# Editing a minibinder for a Streptococcus cytosolic protein

The target is a cytosolic protein from Streptococcus.

Target sequence: MRKGTYGEMSTDEIYRRLGYERISLDMTTEIDGATHHGIDGVYHNPNGHLPYIIAEAKYGSARLSYLKNPEIKQMSREWIGDRLKDAVGGRKYQEIKHAVKTDNVGYQLVKVRKNGDIMINNLDAKANIIKP

Starting binder: DDDDEDDDDNFDNNEEARVIIRALARIYENSSSPFTAFLAAIDYLRSRGLSPEEIINFVSRFSRRWARAQ

The two are predicted to dock like this:
């Protein structure tokens, strides 16, 4: 049974229904399903209150991971900053980089439990969940 | 604790919110899976004119409360 990329396609469907278009490059994945650039999805809606959303999906008990040396949490600003250009390409990277500086980017964690419960939480600069 | 309680307890405190909550409950009851229900809830809330941010907040809160009630 395949795993991995099917879940990212489900997140694409969520944001599409919210009015967003995926602008991260096509997920070129091996059959076992890790994304080439590390970021699950980058979405754009010019009419949204947040024109850009960068999202990570986690399934079951999976959690945001940490890099070693220095300690850098997945979805933190530093982690994203190192990966965003690869995710969207150079031209869109410049537009989104500006949006980051002007607080026009949302950072979200989509939790999908095995029973199908779904929660979307905003993340702060250190990738901690922000209470609503 | 009043600020936290106001946010959660006021979620369904007005008549418009109650109409929406009843519609979401019907969607969840009639859907074959919670994921399908979640997608249909987004479609419904968008048809009601809610912004993406409002939809995310509403459906996430509803989904959590629904799971607790089951």

Every structure and binding outcome here is a computed prediction, not a measurement.

## Helix 2 and the target's R17

The first design changes D to Y at position 3 and A to D at position 40, a pair predicted to be helpful. Neither original residue holds a steady contact with the target, and Y3 adds none. D40, however, forms a salt bridge with target R17, already a partner of binder D43. That charge pairing is the likelier cause, though it is not tested alone. Both edits enter the working design.

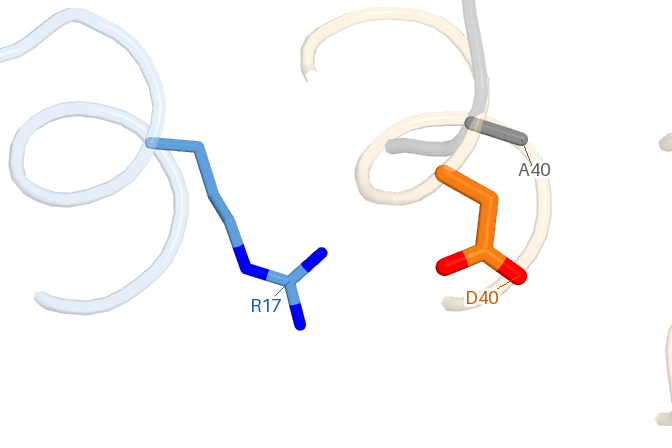
A to D at position 40 beside target R17, with the old side chain gray, the new one orange and the target blue. Here and below, any dashes link polar atoms that lie close in one sampled model; a bond that most other predictions lack is treated as absent in the text.

Next come F to P at position 38 and R to M at position 46, which are predicted to be harmful. Binder F38 rests against target I14, I118 and I120, while proline reaches only I118 and tends to distort helices. M46 cannot supply arginine's hydrogen bond to the target's R17 backbone. The binder shifts, and both edits are dropped.

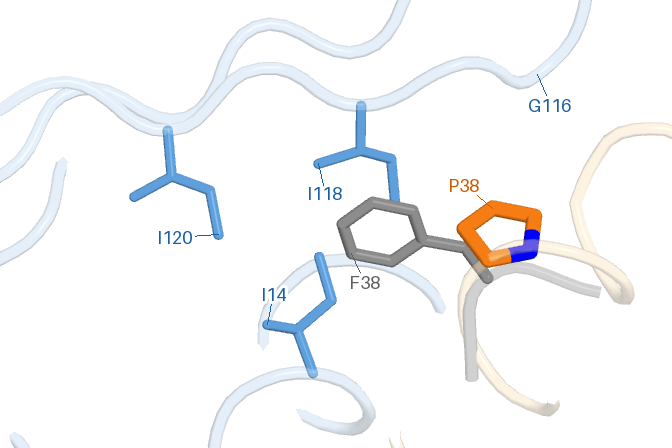
F to P at position 38, with target I14, I118 and I120.

Changing R to E at position 46 and A to L at position 67 is predicted to be very harmful. Binder R46 touches target R17 and L18, and A67 sits against target N115 and D117. The edited binder cannot be placed reliably, so both the reversed charge and the added bulk remain suspects.

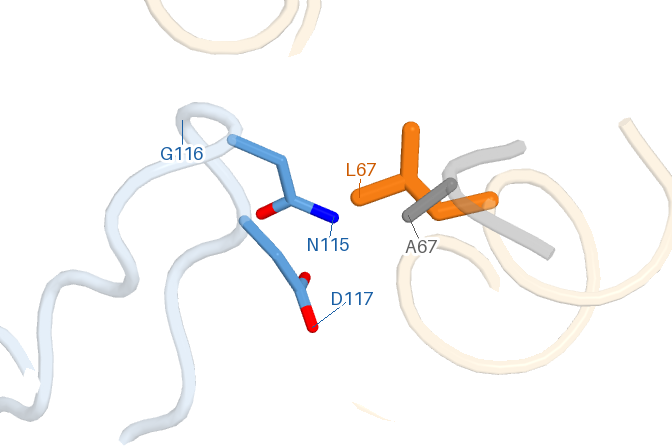
A to L at position 67, with target N115, G116 and D117.

L to W at position 39 with I to E at position 42 is also predicted to be very harmful, leaving no trustworthy binding position. Together, the original side chains cover target E13, I14, R17 and L18. Tryptophan may be too large there, and glutamate would bring a charge against nonpolar surface.

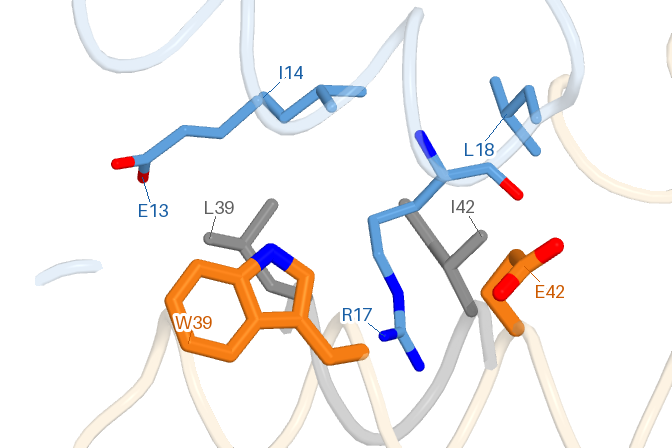
L to W at position 39 and I to E at position 42, with target E13, I14, R17 and L18.

Another design takes L to Q at position 39 and D to P at position 43. This is predicted to be strongly harmful, and where it docks is uncertain. Glutamine makes a hydrophobic contact residue polar, while proline removes the acid that pairs with target R17 and may bend helix 2.

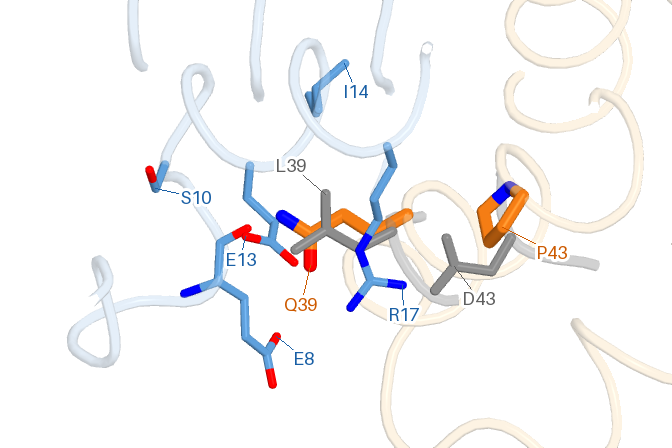
L to Q at position 39 and D to P at position 43, with target E13, I14 and R17.

With R to P at position 46 and S to R at position 63, the predicted effect is very harmful. R63 gains a salt bridge to target D117 but gives up serine's hydrogen bonds to the target backbone at G116 and I118. P46 makes no lasting contact, the binder moves, and its D40 parts from target R17. The new charge pair apparently cannot repay those losses.

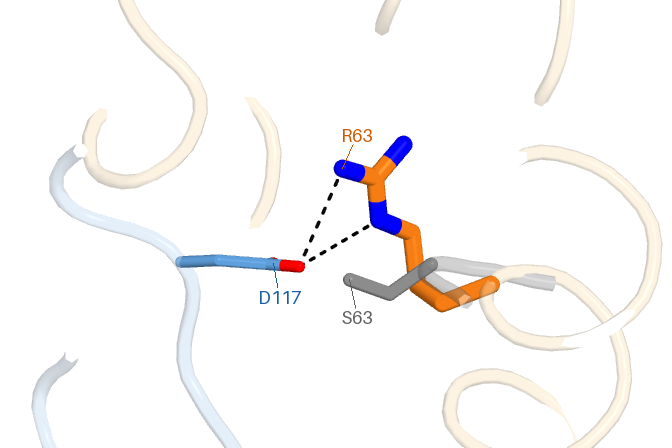
S to R at position 63 near target D117, with the old binder laid onto the new pose.

Swapping L to A at position 39 and R to Y at position 46 is predicted to be very harmful, with no dependable placement. Alanine probably leaves a gap over target E13, I14 and R17, and tyrosine may miss the backbone that flexible arginine reaches.

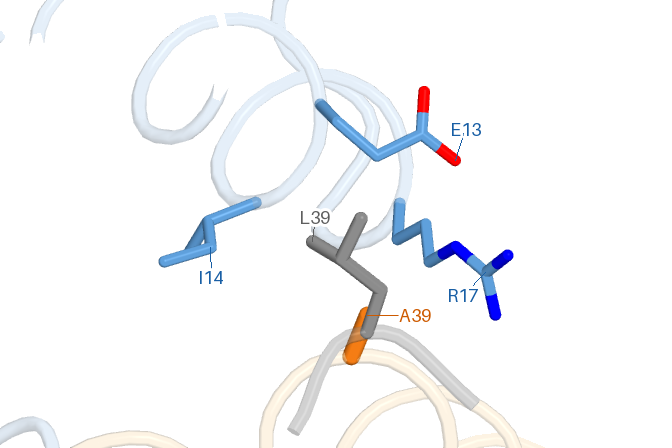
L to A at position 39, with target E13, I14 and R17.

I to L at position 42 and S to E at position 60 are together predicted to be strongly harmful. L42 touches target I14 in place of L18, and E60 lies against target M119 without serine's hydrogen bond to the I120 backbone. Binder D40 loses its salt bridge too. Exact shape may matter at either site. The working design still carries only Y3 and D40 as edits.

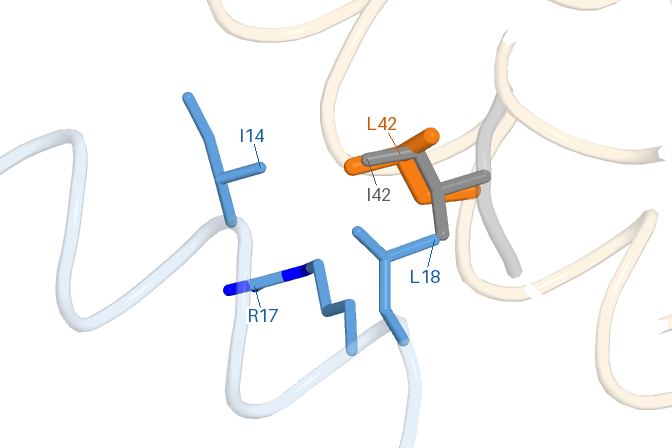
I to L at position 42, with target I14, R17 and L18.

## Helix 3 and the target's strand

Changing E to Q at position 53 and I to T at position 56 is predicted to be helpful. Q53 settles against target H49, which glutamate only grazes. T56 keeps contact with target I120 but releases L18, and binder S60 now meets target M119. Helix 3 may sit better as a result, though neither edit can take sole credit. Both join the working design.

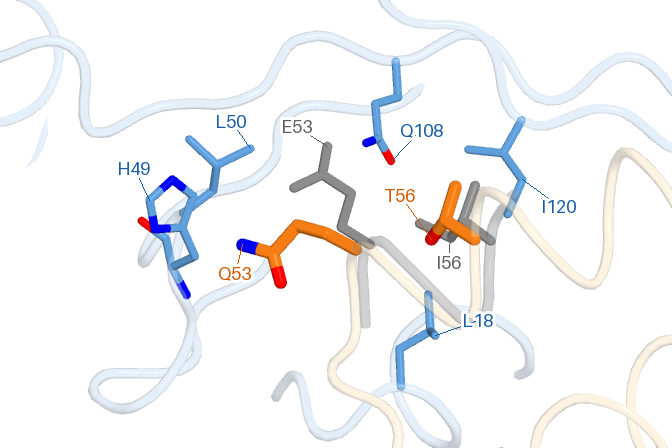
E to Q at position 53 and I to T at position 56, with target L18, H49 and I120.

D to F at position 1 comes with R to K at position 64, and the pair is predicted to be harmful. Position 1 has no stable contact either way. K64 still touches target D117 but loses arginine's salt bridge to it and the contact with target M119, suggesting that positive charge alone is not enough.

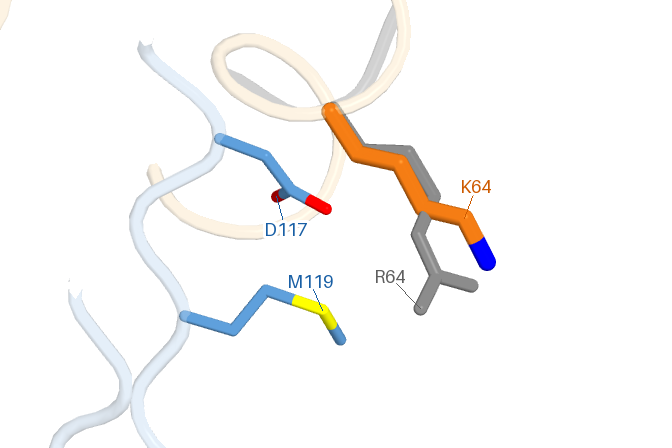
R to K at position 64, with target D117 and M119.

For Y to L at position 3 and A to L at position 67, the predicted effect is very harmful. Position 3 stays uninvolved, while L67 keeps target D117 and loses N115. Binder S60 also leaves target M119, and binder S63 loses its hydrogen bond to target I118. The larger residue may prop helix 3 away from the strand, which also fits the earlier L67 design.

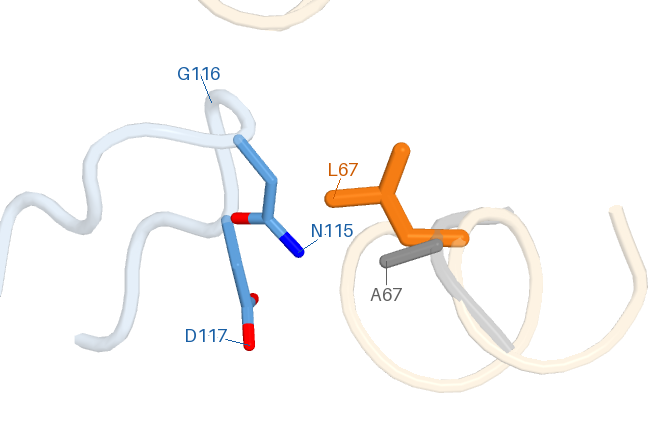
A to L at position 67, with target N115, G116 and D117.

## Side chains across both helices

Combining I to Y at position 42 with R to M at position 64 is predicted to be very harmful, and yields no convincing complex. Tyrosine may crowd target R17 and L18, where isoleucine fits, and neutral methionine cannot form a salt bridge with target D117.

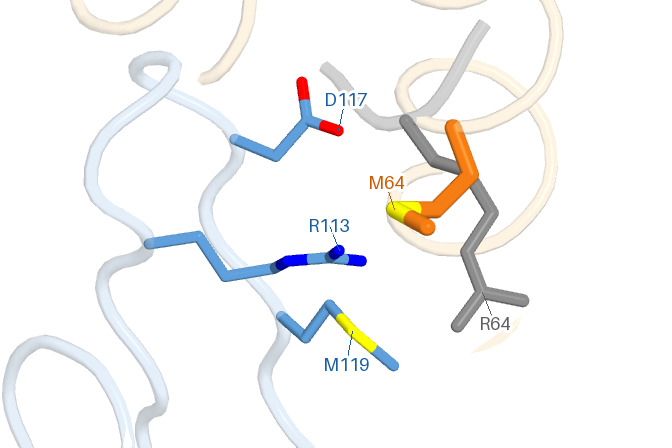
R to M at position 64, with target R113, D117 and M119.

F to H at position 35 plus L to A at position 39 is likewise predicted to be very harmful. Binder F35 leans on target I118, and L39 on target E13, I14 and R17. The new contacts are too uncertain to read, but lost hydrophobic surface is a plausible cause.

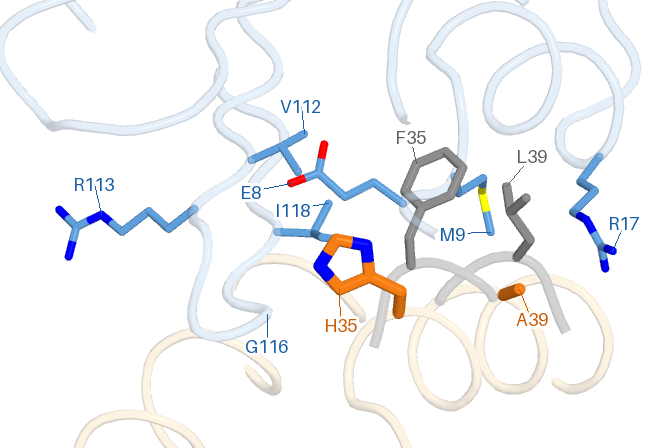
F to H at position 35 and L to A at position 39, with target M9, R17, V112 and I118.

The next design changes R to K at position 46 and reverts T to I at position 56. It is predicted to be harmful. K46 keeps the hydrogen bond to target R17's backbone and I56 regains target L18, so the contacts do not explain the decline.

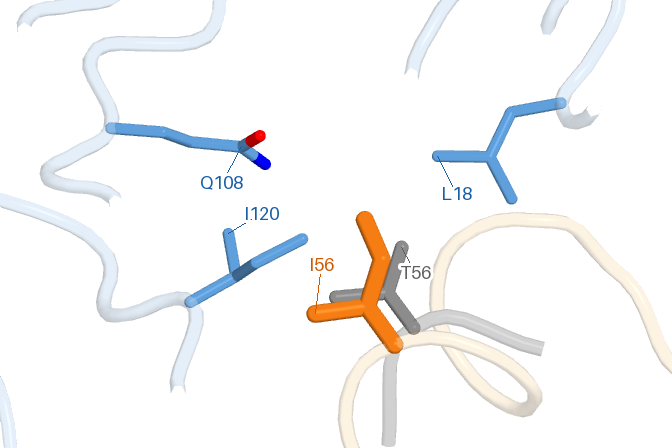
T to I at position 56, with target L18, Q108 and I120.

Pairing R to K at position 61 with A to S at position 67 is predicted to be strongly harmful. K61 meets target P132 more fully, and S67 replaces alanine's packing with hydrogen bonds to target N115 and D117. Meanwhile, binder R64 stops packing against D117, and binder L39 loses a backbone hydrogen bond to target R17. The new contacts may come at the expense of better ones. The working design remains the one with Y3, D40, Q53 and T56.

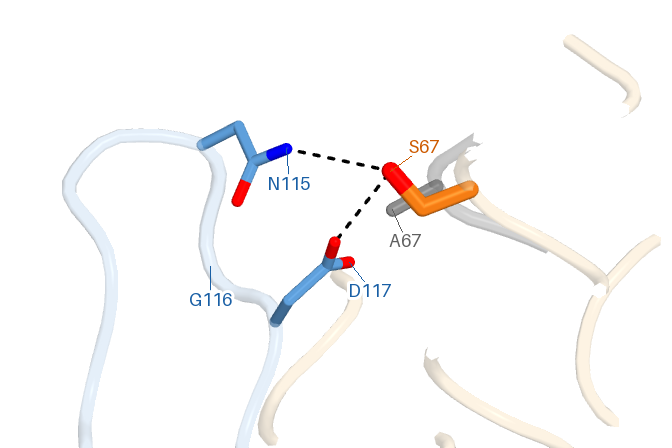
A to S at position 67, with target N115, G116 and D117.

## The start of helix 3

On its own, P to L at position 52 is predicted to be harmless but no real help. Proline touches target Y20, while leucine also reaches target L18, L50 and I53. The wider contact brings no evident advantage, so the working design keeps proline.

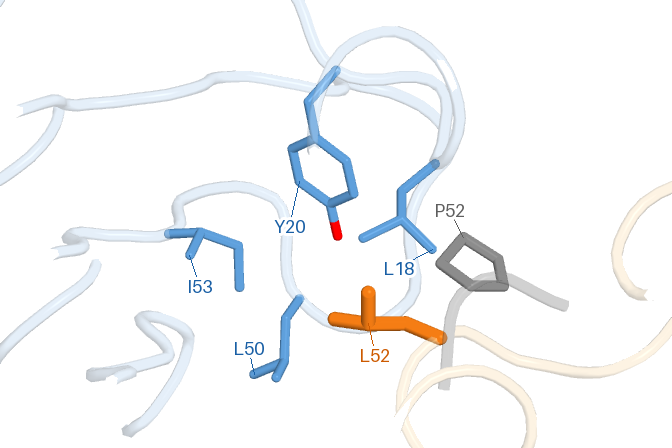
P to L at position 52, with target L18, Y20, L50 and I53.

T to K at position 56, also made alone, is predicted to be helpful and is kept. Like threonine, lysine rests on target I120, and binder F38 actually loses its contact with that residue. Lysine's carbon chain may pack while its charged tip stays in water, but the contacts do not account for the gain.

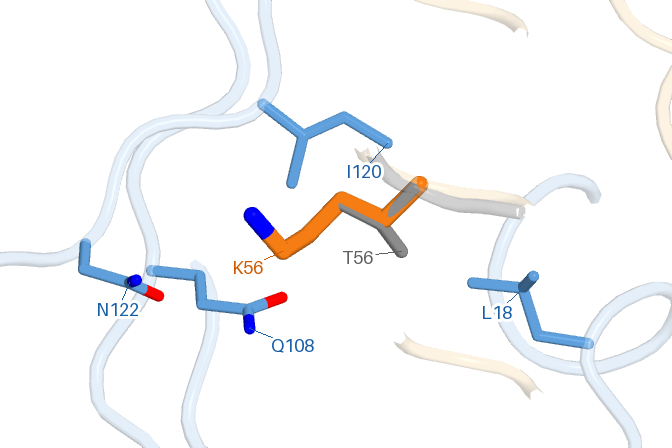
T to K at position 56, with target L18, Q108, I120 and N122.

## The whole interface

The best design carries Y3, D40, Q53 and K56, and is predicted to be far better than the start, with a confidently modelled interface.

Final binder: DDYDEDDDDNFDNNEEARVIIRALARIYENSSSPFTAFLDAIDYLRSRGLSPQEIKNFVSRFSRRWARAQ

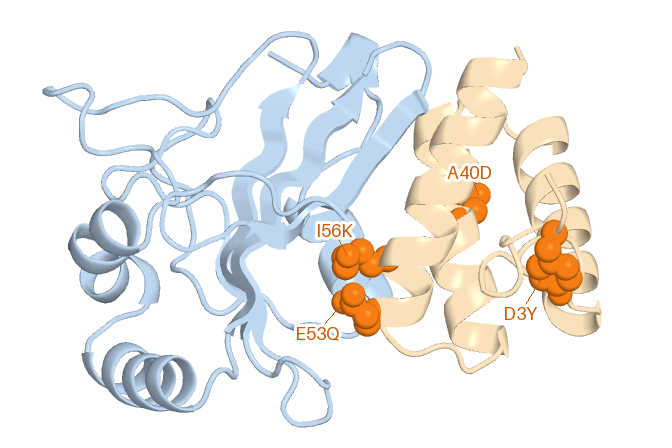
The final complex, with the target pale blue, the binder pale orange and side chains that differ from the start as orange spheres.

On binder helix 2, the predictions favor hydrophobic F35, F38, L39 and I42 over the patch around target M9, I14, L18 and I118. They also favor surrounding target R17, with acids at binder positions 40 and 43 for its charge and arginine at 46 for its backbone.

On helix 3, they favor small serines at 60 and 63 that hydrogen bond to the target strand's backbone, arginine at 64 for target D117, and compact alanine at 67. Lysine is preferred over threonine at 56, and position 52 accepts proline or leucine.

Most edits come in pairs, so individual blame is tentative. Still, the predictions argue against prolines at 38, 43 or 46, against polar or reshaped replacements on the hydrophobic face, and against larger side chains at 60, 63 and 67.